Engineer: The target is a RelE/ParE family toxin from a type II toxin-antitoxin system of Gammaproteobacteria, and the binder is an antibody Fv.

Target sequence: MAFTLSQQAEQDLIDIFITGAKQFGIAQAKRYHLQFKNTFEFLAAHPQAAPLRTEIEPPVRIHPTGSHLVIYQQMVDSSIFIIRICHSHEDWLSKGF

Starting Fv: VH: EVQLEQSGAELMKPGASVKISCKATGYTFDSYFTEWIKQRPGHSLEWIGEIDLVLGIKYYNEKVKGKVTFTADASSNTAYMQLSSLTSEDSAVYYCAREDEESKYWGQGTTLTVSS VL: DIELTQSPATLSVTPGDSVSLSCRASQSISNFLHWYQQKSHESPRLLIKYANELESGIPSRFSGSGSGTDFTLSINSVETEDFGVYFCQQGSSLPITFGGGTKLDIK

Computed backbone of the complex, before any changes:
């Protein structure tokens, strides 16, 4: 079971880390970063853990981690592709993927 | 028990490139960040940056932009730091380090000498 | 970058003396301040984390205090194995930065 991040999702993680470090310290930011790694491994093992949101174009799956949402798709080989990581209060639908 | 073993001392000429390795044993390398720290003789410690090898995410001190490249081989639990366009200012001991929830572990250091 | 200023630069003491080493940050770093000891030809050794939390295996004669911008490492009854250089490190913002160090010499 494997996962891959988009370039935008990688940048999302970097931004989250920098912001978290300023607010809560680097050690806490690293622990939060590990939560995302654990979430990606969980989703790779259970690609359909979140329901497919067909009301969204293109259809995606959305899974929470902390105060953020992991937006992903299951690929044809059953691996997952992490599209974005957005704050749960952000209007990410209007911005597109 | 976690151990970080670094590659041996290097004697290099100005303008060359060098790659320093840091191998972790007794611990999965791909679960945590590996940090790189520089110490010139008689100077304090300077954080170079860090890498998360599982996600491929790298953080560089802006002062080393264009000088340093981090890479890794997760299958061998080894992180690498490449220094390019070497000058005498790059002569230093270079440490790798990593921390878990309980402690911080340091490599033994790699001495780089760039001769004029 | 957050600048850490350590003082004094050098401190010479007789074994049994008690000493305090200072670290001042250029902006508030809450309690995200760590102390290291480095002996000649060795890797740094973590002593105190989060300003005042003693690392496992470190003698109780070491203690830390402070928050915000002013931090202190105290050594009660210095022993001969304590000589070396002491660094503070901030863990609040990237890039991680270290103080310039205080050298503890044994008279």
């Amino acid at each position: 079971m494997a996962f891959t991040l988009s370039q935008q999702a990688e940048q999302d993680l970097i931004d989250i880390f920098i912001t978290g470090a300023k607010q809560f310290g680097i050690a806490q930011a690293k622990r939060y970063h590990l939560q995302f790694k654990n979430t990606f491994e969980f989703l790779a093992a259970h690609p359909q853990a979140a329901p497919l949101r067909t009301e969204i174009e293109p259809p995606v799956r959305i899974h929470p981690t902390g105060s953020h949402l992991v937006i992903y798709q299951q690929m044809v080989d059953s691996s997952i592709f992490i599209i974005r990581i957005c704050h749960s209060h952000e209007d990410w639908l209007s911005k597109g993927f | 028990e976690v151990q970080l073993e670094q590659s041996g001392a290097e004697l290099m000429k100005p303008g060359a490139s060098v790659k320093i390795s840091c191998k972790a044993t007794g611990y999965t390398f791909d679960s945590y960040f590996t940090e790189w720290i520089k110490q010139r003789p008689g100077h304090s410690l300077e954080w170079i940056g860090e890498i998360d090898l599982v996600l491929g995410i790298k953080y560089y001190n802006e002062k080393v932009k264009g000088k340093v490249t981090f890479t890794a081989d997760a299958s061998s639990n080894t992180a690498y730091m490449q220094l390019s366009s070497l000058t005498s200012e790059d002569s230093a001991v270079y440490y790798c380090a990593r921390e878990d929830e309980e402690s911080k572990y340091w490599g033994q250091g790699t001495t780089l000498t760039v001769s004029s | 970058d957050i600048e850490l200023t350590q003082s004094p630069a050098t401190l010479s003491v007789t074994p049994g003396d008690s000493v305090s080493l200072s670290c001042r940050a250029s902006q508030s770093i809450s309690n995200f301040l760590h102390w290291y000891q480095q002996k000649s030809h060795e890797s740094p050794r973590l002593l105190i984390k989060y300003a005042n939390e003693l690392e496992s295996g470190i003698p109780s004669r070491f203690s830390g205090s402070g928050s915000g911008t002013d931090f202190t490492l105290s050594i009660n009854s210095v022993e001969t194995e304590d000589f070396g250089v002491y660094f503070c490190q901030q863990g609040s913002s990237l890039p991680i930065t270290f103080g310039g160090g205080t050298k503890l010499d044994i008279k």

Where is the site?

Analyst: Mostly on helices, with hydrophobic Leu13, Ile14, Phe17 and Ile26 alongside Lys30, His33 and Lys37. Binder residues are marked heavy or light and numbered sequentially along each chain; unmarked residues are the target's. All structures and binding effects here are computed and would need confirming by experiment.

Engineer: Take light G91D in CDR-L3, where the glycine makes a backbone hydrogen bond with Ile26. What happens?

Analyst: The modelled interaction gets weaker, so the starting design remains the parent. The aspartate keeps that bond and packs on Ile26, and the contacts offer no clear explanation.

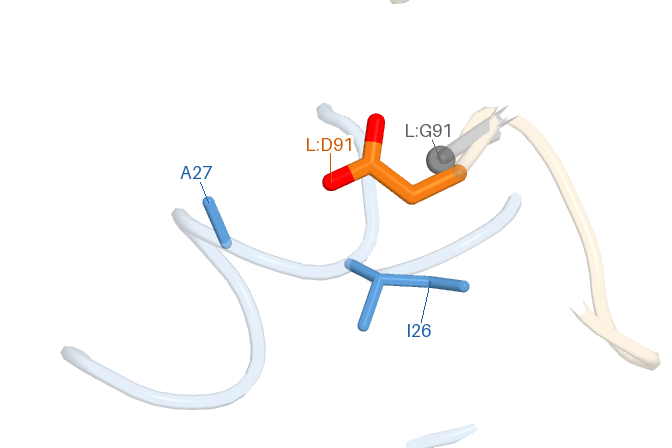
Light G91D near Ile26 and Ala27, with the old side chain gray, the new one orange and target residues blue. Dashes in these pictures mark polar contacts in a single prediction; the text goes by what most predictions agree on, which may be fewer bonds.

Engineer: What about heavy S31D with light Y50A/G91K/S92F? Besides the glycine's bond, these positions only graze the target.

Analyst: Predicted affinity decreases. Light Lys91 sits near Lys30, heavy Asp31 sits near Glu41, and heavy Glu35 loses its salt bridge to Lys30. Repulsion between like charges is a plausible cause.

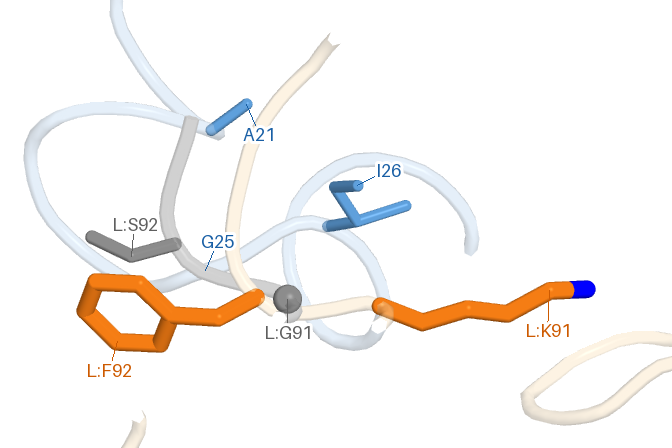
Light G91K/S92F beside Ala21, Gly25 and Ile26.

Engineer: And heavy D30E/V54D/G56N/I57F? In CDR-H2, heavy Val54 touches Lys37 and heavy Ile57 touches Leu13 and Ile14; the other two make no steady contact.

Analyst: This is a better predicted binder and becomes the parent. Heavy Asp54 and Asp52 both form salt bridges with Lys37, heavy Asn56 meets Glu10, and heavy Phe57 covers Ile14, Phe17 and His33. Charge pairing and broader packing may both help, though their shares can't be separated.

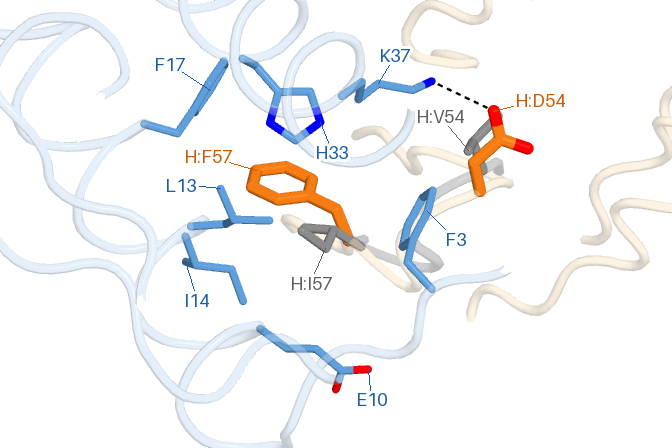
Heavy V54D/I57F with Glu10, Ile14, Phe17, His33 and Lys37.

Engineer: Next is heavy S31E/L55M/F57Y with light F32L. Heavy Ser31 brushes Leu34 and Lys37, heavy Leu55 and Phe57 pack on the helices, and light Phe32 rests on Phe24 and Gly25.

Analyst: The modelled interaction gets much weaker. Heavy positions 55 and 57 keep their partners, but light Leu32 scarcely reaches the target, and heavy Glu31 pairs with Lys37 while approaching Glu41. No single cause stands out.

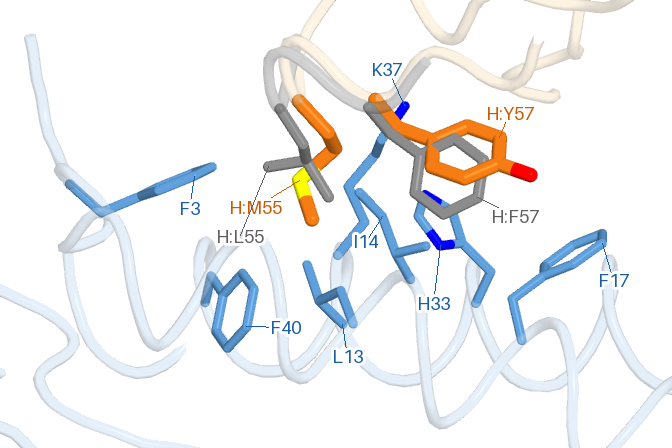
Heavy L55M/F57Y with Phe3, Leu13, Phe17, His33 and Phe40.

Engineer: How does heavy F33S fare alone? That CDR-H1 ring lies against Phe17, Lys30 and His33.

Analyst: Predicted affinity decreases sharply. Serine only skims Lys30, and heavy Asp52 loses its hydrogen bond to His33. The ring probably both fills this space and supports the neighbouring bond.

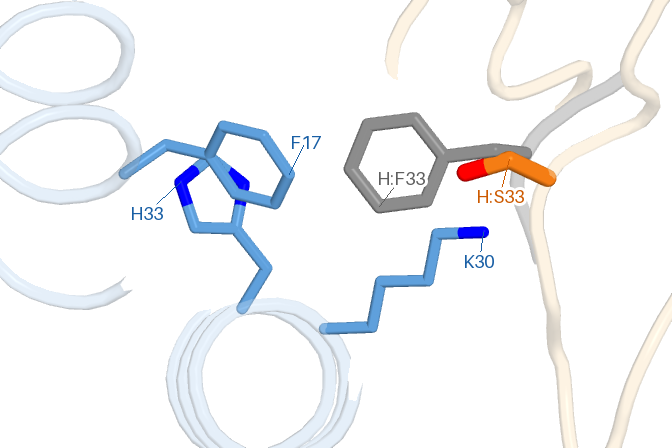
Heavy F33S facing Phe17, Lys30 and His33.

Engineer: And heavy Y59L, where the CDR-H2 tyrosine packs on Ile18?

Analyst: The modelled interaction gets stronger, making this the parent. Leucine touches both Phe17 and Ile18, and light Leu94 now reaches Ile18 too. A compact, branched side chain seems to fit this hydrophobic patch more closely.

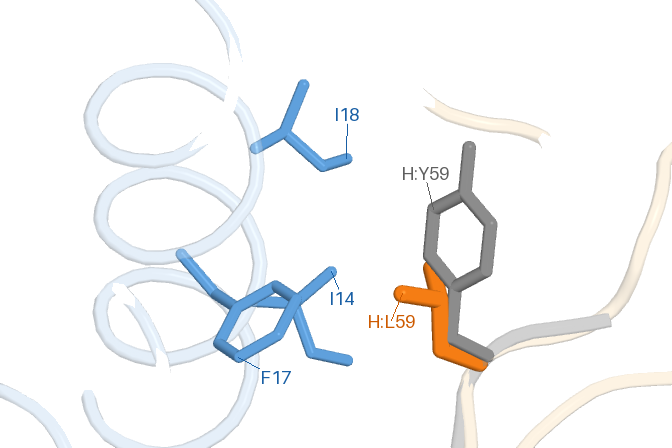
Heavy Y59L beside Ile14, Phe17 and Ile18.

Engineer: Consider heavy S31I/F33N/N56G/L59Y. It changes the lightly touching serine, the ring on Phe17, an asparagine hydrogen-bonded to Glu10, and that leucine.

Analyst: It is a far poorer predicted binder, and the pose shifts. The Glu10 bond disappears, while heavy Asn33 and Tyr59 make only glancing contact. Lost packing fits what the single substitutions at those positions show.

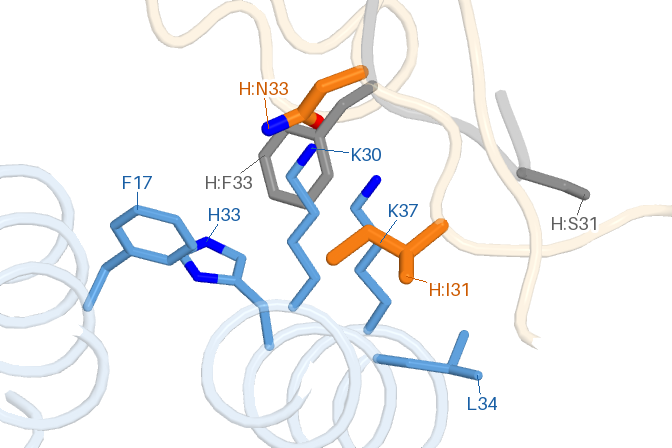
Heavy S31I/F33N with Phe17, Lys30, His33, Leu34 and Lys37.

Engineer: What of heavy D54N with light Y50T/G91E? The old residues pair with Lys37, touch Ala27 and bond to Ile26, respectively.

Analyst: Predicted affinity is about unchanged, and the parent stays. Light Glu91 gains a salt bridge to Lys30, but heavy Glu50 loses its own, heavy Asn54 cannot bridge to Lys37, and light Thr50 loses contact. Gains and losses may cancel.

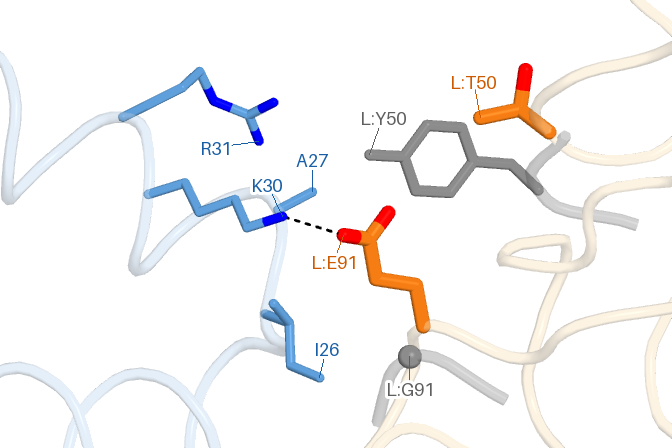
Light Y50T/G91E near Ile26, Ala27, Lys30 and Arg31.

Engineer: Now heavy F33L/L55Y/F57Y/L59M. Together the old side chains cover Phe3, Leu13, Ile14, Phe17, Ile18 and Phe40, among others.

Analyst: Predicted affinity decreases greatly, and the Fv adopts a different pose. Heavy Leu33 and both tyrosines land on Ile26, with heavy Met59 on Lys22. Reshaping so much of the hydrophobic surface probably spoils the original fit.

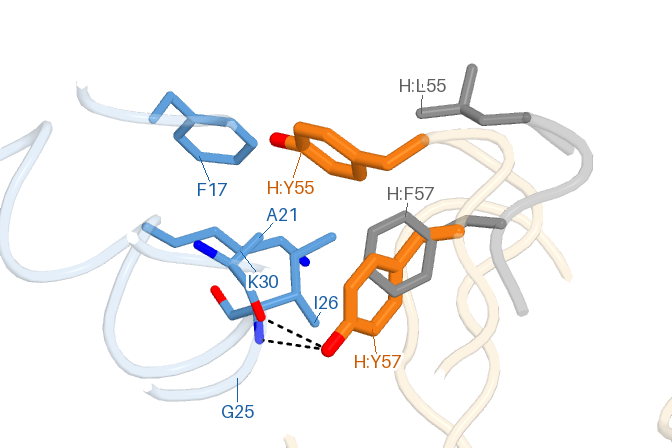
Heavy L55Y/F57Y near Phe17, Ala21, Ile26 and Lys30, with the old binder laid onto the new pose.

Engineer: And heavy L55F/N56K/F57D with light Y50R? Heavy Leu55 touches Phe3, Lys37 and Phe40, heavy Asn56 bonds to Glu10, heavy Phe57 covers Leu13, Ile14, Phe17 and His33, and light Tyr50 touches Ala27.

Analyst: The modelled interaction gets far weaker as the pose shifts. Heavy Asp57 turns to His33 and Lys37, heavy Phe55 moves toward Leu34, and neither new positive residue finds a steady partner. A charge at heavy 57 likely suits the hydrophobic patch poorly.

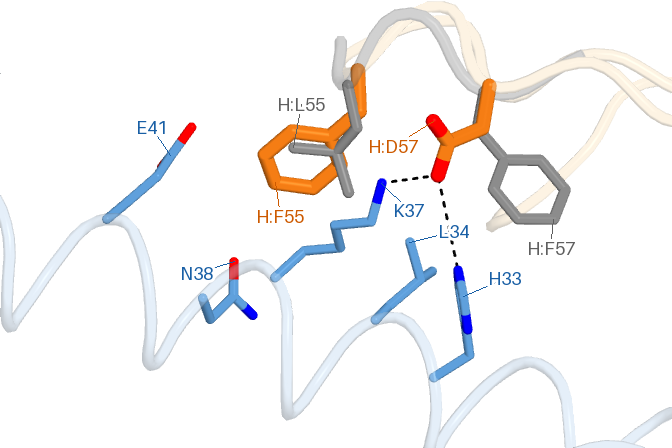
Heavy L55F/F57D near His33, Leu34, Lys37 and Glu41, with the old binder laid onto the new pose.

Engineer: How about heavy D52N/L59Y/E99M? The aspartate holds His33 and Lys37, the leucine touches Phe17 and Ile18, and the CDR-H3 glutamate pairs with Lys30.

Analyst: That candidate is a much poorer predicted binder. Heavy Asn52 has no steady contact, heavy Met99 keeps only a backbone hydrogen bond to Lys30, and heavy Tyr59 leaves Phe17. Taking an acid from each lysine probably adds to the cost of restoring the tyrosine.

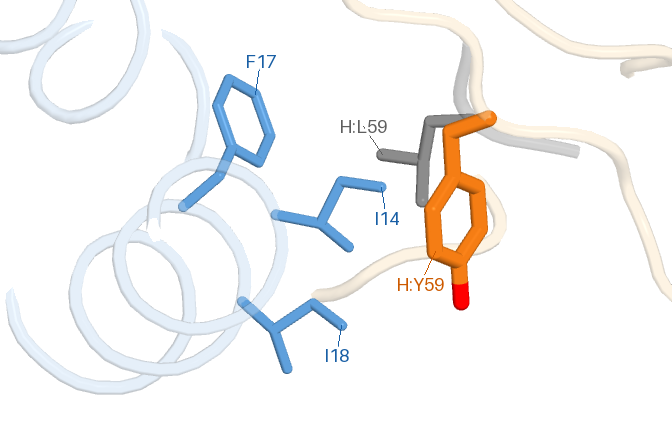
Heavy L59Y against Ile14, Phe17 and Ile18.

Engineer: Then heavy Y32P/L53P/E102D, one in each heavy CDR. None of the old residues touches the target steadily.

Analyst: Predicted affinity increases, and this becomes the parent. The one new contact is heavy Pro32 against Lys37, which explains little. Proline restricts the backbone, so the loops may be held in a helpful shape, but that is conjecture.

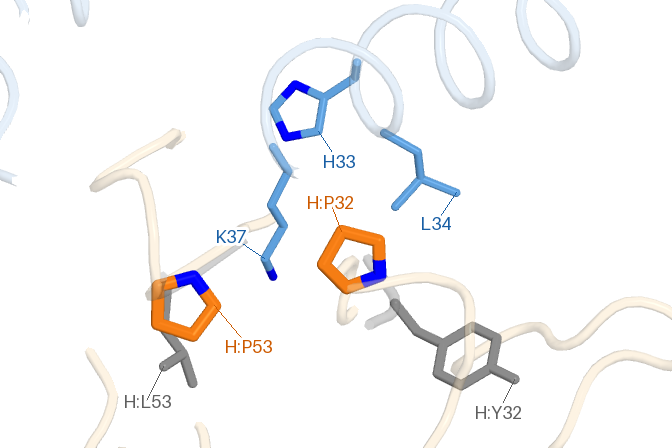
Heavy Y32P/L53P near His33, Leu34 and Lys37.

Engineer: What does light S92G/L94Y/I96Y do? The serine hardly touches, the leucine spans Phe17, Ile18, Ala21 and Ile26, and the isoleucine meets Ile26.

Analyst: The modelled interaction gets weaker. Light Tyr96 adds a hydrogen bond to Lys30, but light Tyr94 gives up Ile18 and Ala21. Aliphatic side chains may follow this surface better than flat rings.

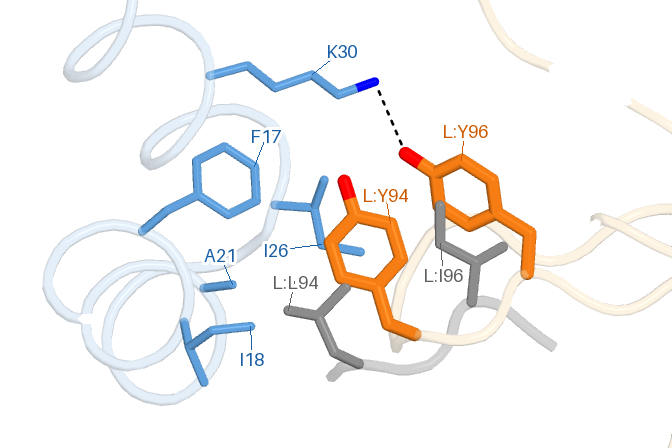
Light L94Y/I96Y with Phe17, Ile18, Ala21, Ile26 and Lys30.

Engineer: And heavy F33I/F57S with light Y50F? Both heavy rings pack on Phe17 and His33, while the tyrosine grazes Ala27 and Arg31.

Analyst: It is a far poorer predicted binder, in a different pose. Heavy Ile33 moves to Ile26 and Ala27, heavy Ser57 makes almost no contact, and light Phe50 meets Arg31, Tyr32 and Gln35. Losing both heavy rings likely unseats the Fv.

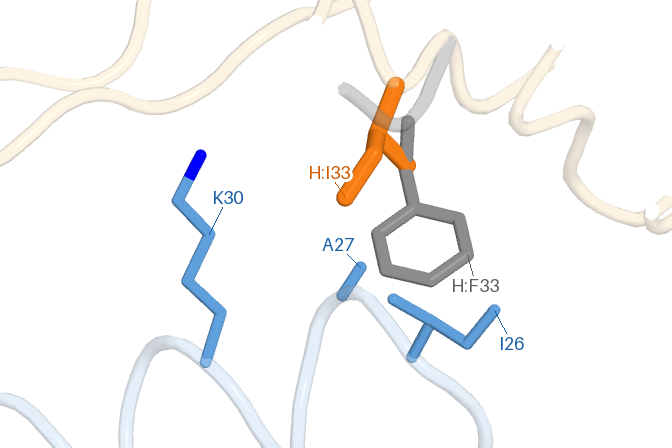
Heavy F33I near Ile26, Ala27 and Lys30, with the old binder laid onto the new pose.

Engineer: Take heavy E50D/F57M with light G91V/S93N. The glutamate pairs with Lys30 and the ring covers the patch around Ile14; the glycine bonds to Ile26, which the serine brushes.

Analyst: Predicted affinity decreases. Heavy Met57 and light Val91 keep the old partners and light Asn93 bonds to the Lys22 backbone, but heavy Asp50 loses Lys30, perhaps because aspartate is too short. Packing on Ile18 and the bridge from heavy Asp52 to Lys37 also go.

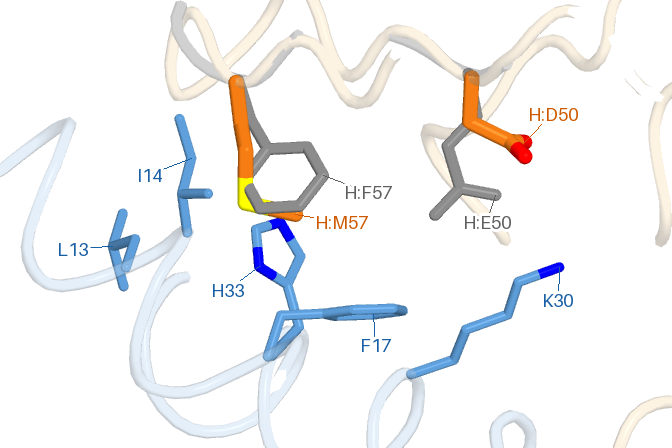
Heavy E50D/F57M with Leu13, Ile14, Phe17, Lys30 and His33.

Engineer: What about heavy P32D/F33L/N56V with light S92G? The heavy residues contact Lys37, the Phe17 region and Glu10, respectively; the serine makes little contact.

Analyst: The modelled interaction gets much weaker. Heavy Asp32 gains a salt bridge to Lys37, yet heavy Leu33 misses Phe17 and heavy Val56 loses the Glu10 hydrogen bond. The new charge pair apparently cannot offset the other changes.

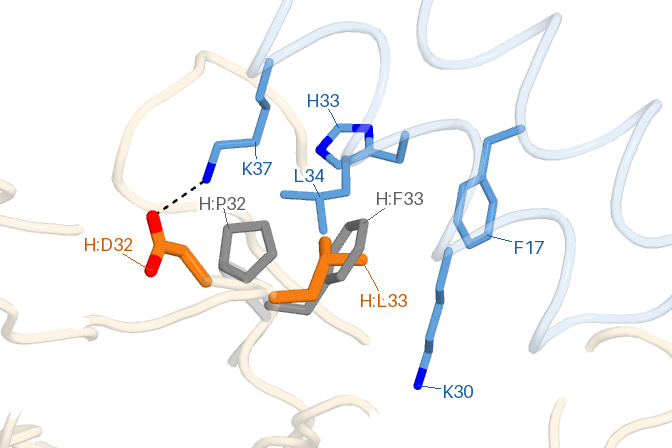
Heavy P32D/F33L near Phe17, Lys30, His33 and Lys37.

Engineer: And heavy L55F alone? The leucine sits among Phe3, Leu13, His33, Lys37 and Phe40.

Analyst: It is a poorer predicted binder, although the ring keeps all those partners and adds Leu5. The contacts don't account for this; the pocket may simply favor leucine's size and shape.

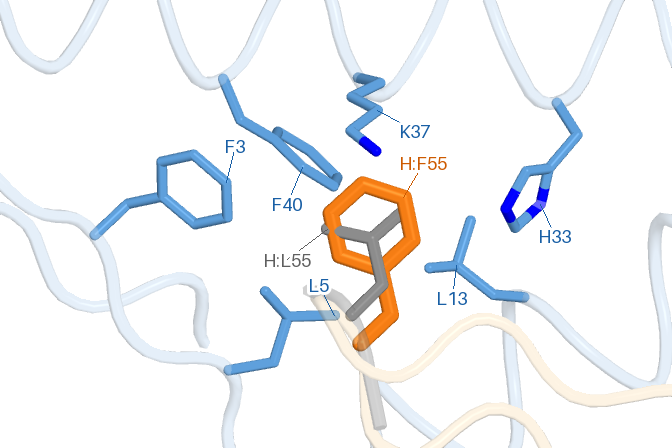
Heavy L55F among Phe3, Leu5, Leu13, His33, Lys37 and Phe40.

Engineer: How does heavy D52E/F57L with light F32M compare? The aspartate holds His33 and Lys37, the heavy ring covers the Ile14 patch, and the light ring touches Phe24 and Gly25.

Analyst: Predicted affinity holds about level, so the parent stays. Heavy Leu57 keeps the ring's partners, heavy Glu52 keeps His33 but not Lys37, and light Met32 keeps only Gly25. New packing elsewhere, on Leu34 and Phe36, may compensate.

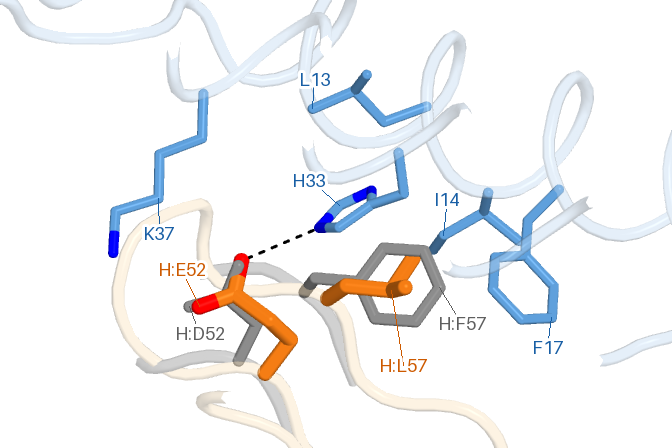
Heavy D52E/F57L with Leu13, Ile14, Phe17, His33 and Lys37.

Engineer: Which design comes out best overall?

Analyst: The one carrying heavy D30E/Y32P/L53P/V54D/G56N/I57F/Y59L/E102D, with the light chain unchanged. It is a far better predicted binder than the start, with a confidently modelled interface.

Final Fv: VH: EVQLEQSGAELMKPGASVKISCKATGYTFESPFTEWIKQRPGHSLEWIGEIDPDLNFKLYNEKVKGKVTFTADASSNTAYMQLSSLTSEDSAVYYCAREDEDSKYWGQGTTLTVSS VL: DIELTQSPATLSVTPGDSVSLSCRASQSISNFLHWYQQKSHESPRLLIKYANELESGIPSRFSGSGSGTDFTLSINSVETEDFGVYFCQQGSSLPITFGGGTKLDIK

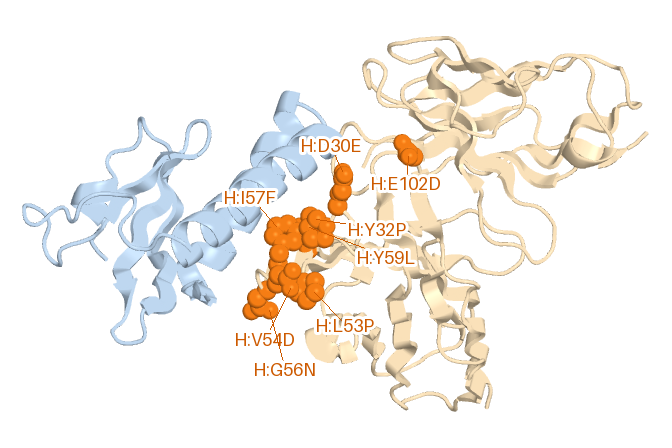
The final complex, with the target pale blue, the binder pale orange and side chains that differ from the start as orange spheres.

Engineer: So what does this target want from a binder?

Analyst: The predictions favor hydrophobic packing flanked by acids. Single substitutions give the clearest evidence: phenylalanine at heavy 33 against Phe17, Lys30 and His33, leucine at heavy 55 by Phe3 and Phe40, and leucine at heavy 59 on Phe17 and Ile18. Heavy 57 suits phenylalanine or possibly leucine, while light Leu94 and Ile96 cover Ile26.

The favored design also surrounds Lys30 with heavy Glu35, Glu50 and Glu99, pairs Lys37 with heavy Asp52 and Asp54, and bonds heavy Asn56 to Glu10. It keeps glycine at light 91 and has prolines at heavy 32 and 53, though the prolines are never tested apart from E102D. The predictions argue against shrinking heavy 33, putting polar residues at heavy 57, enlarging heavy 55 or 59, and placing like charges near Lys30 or Glu41.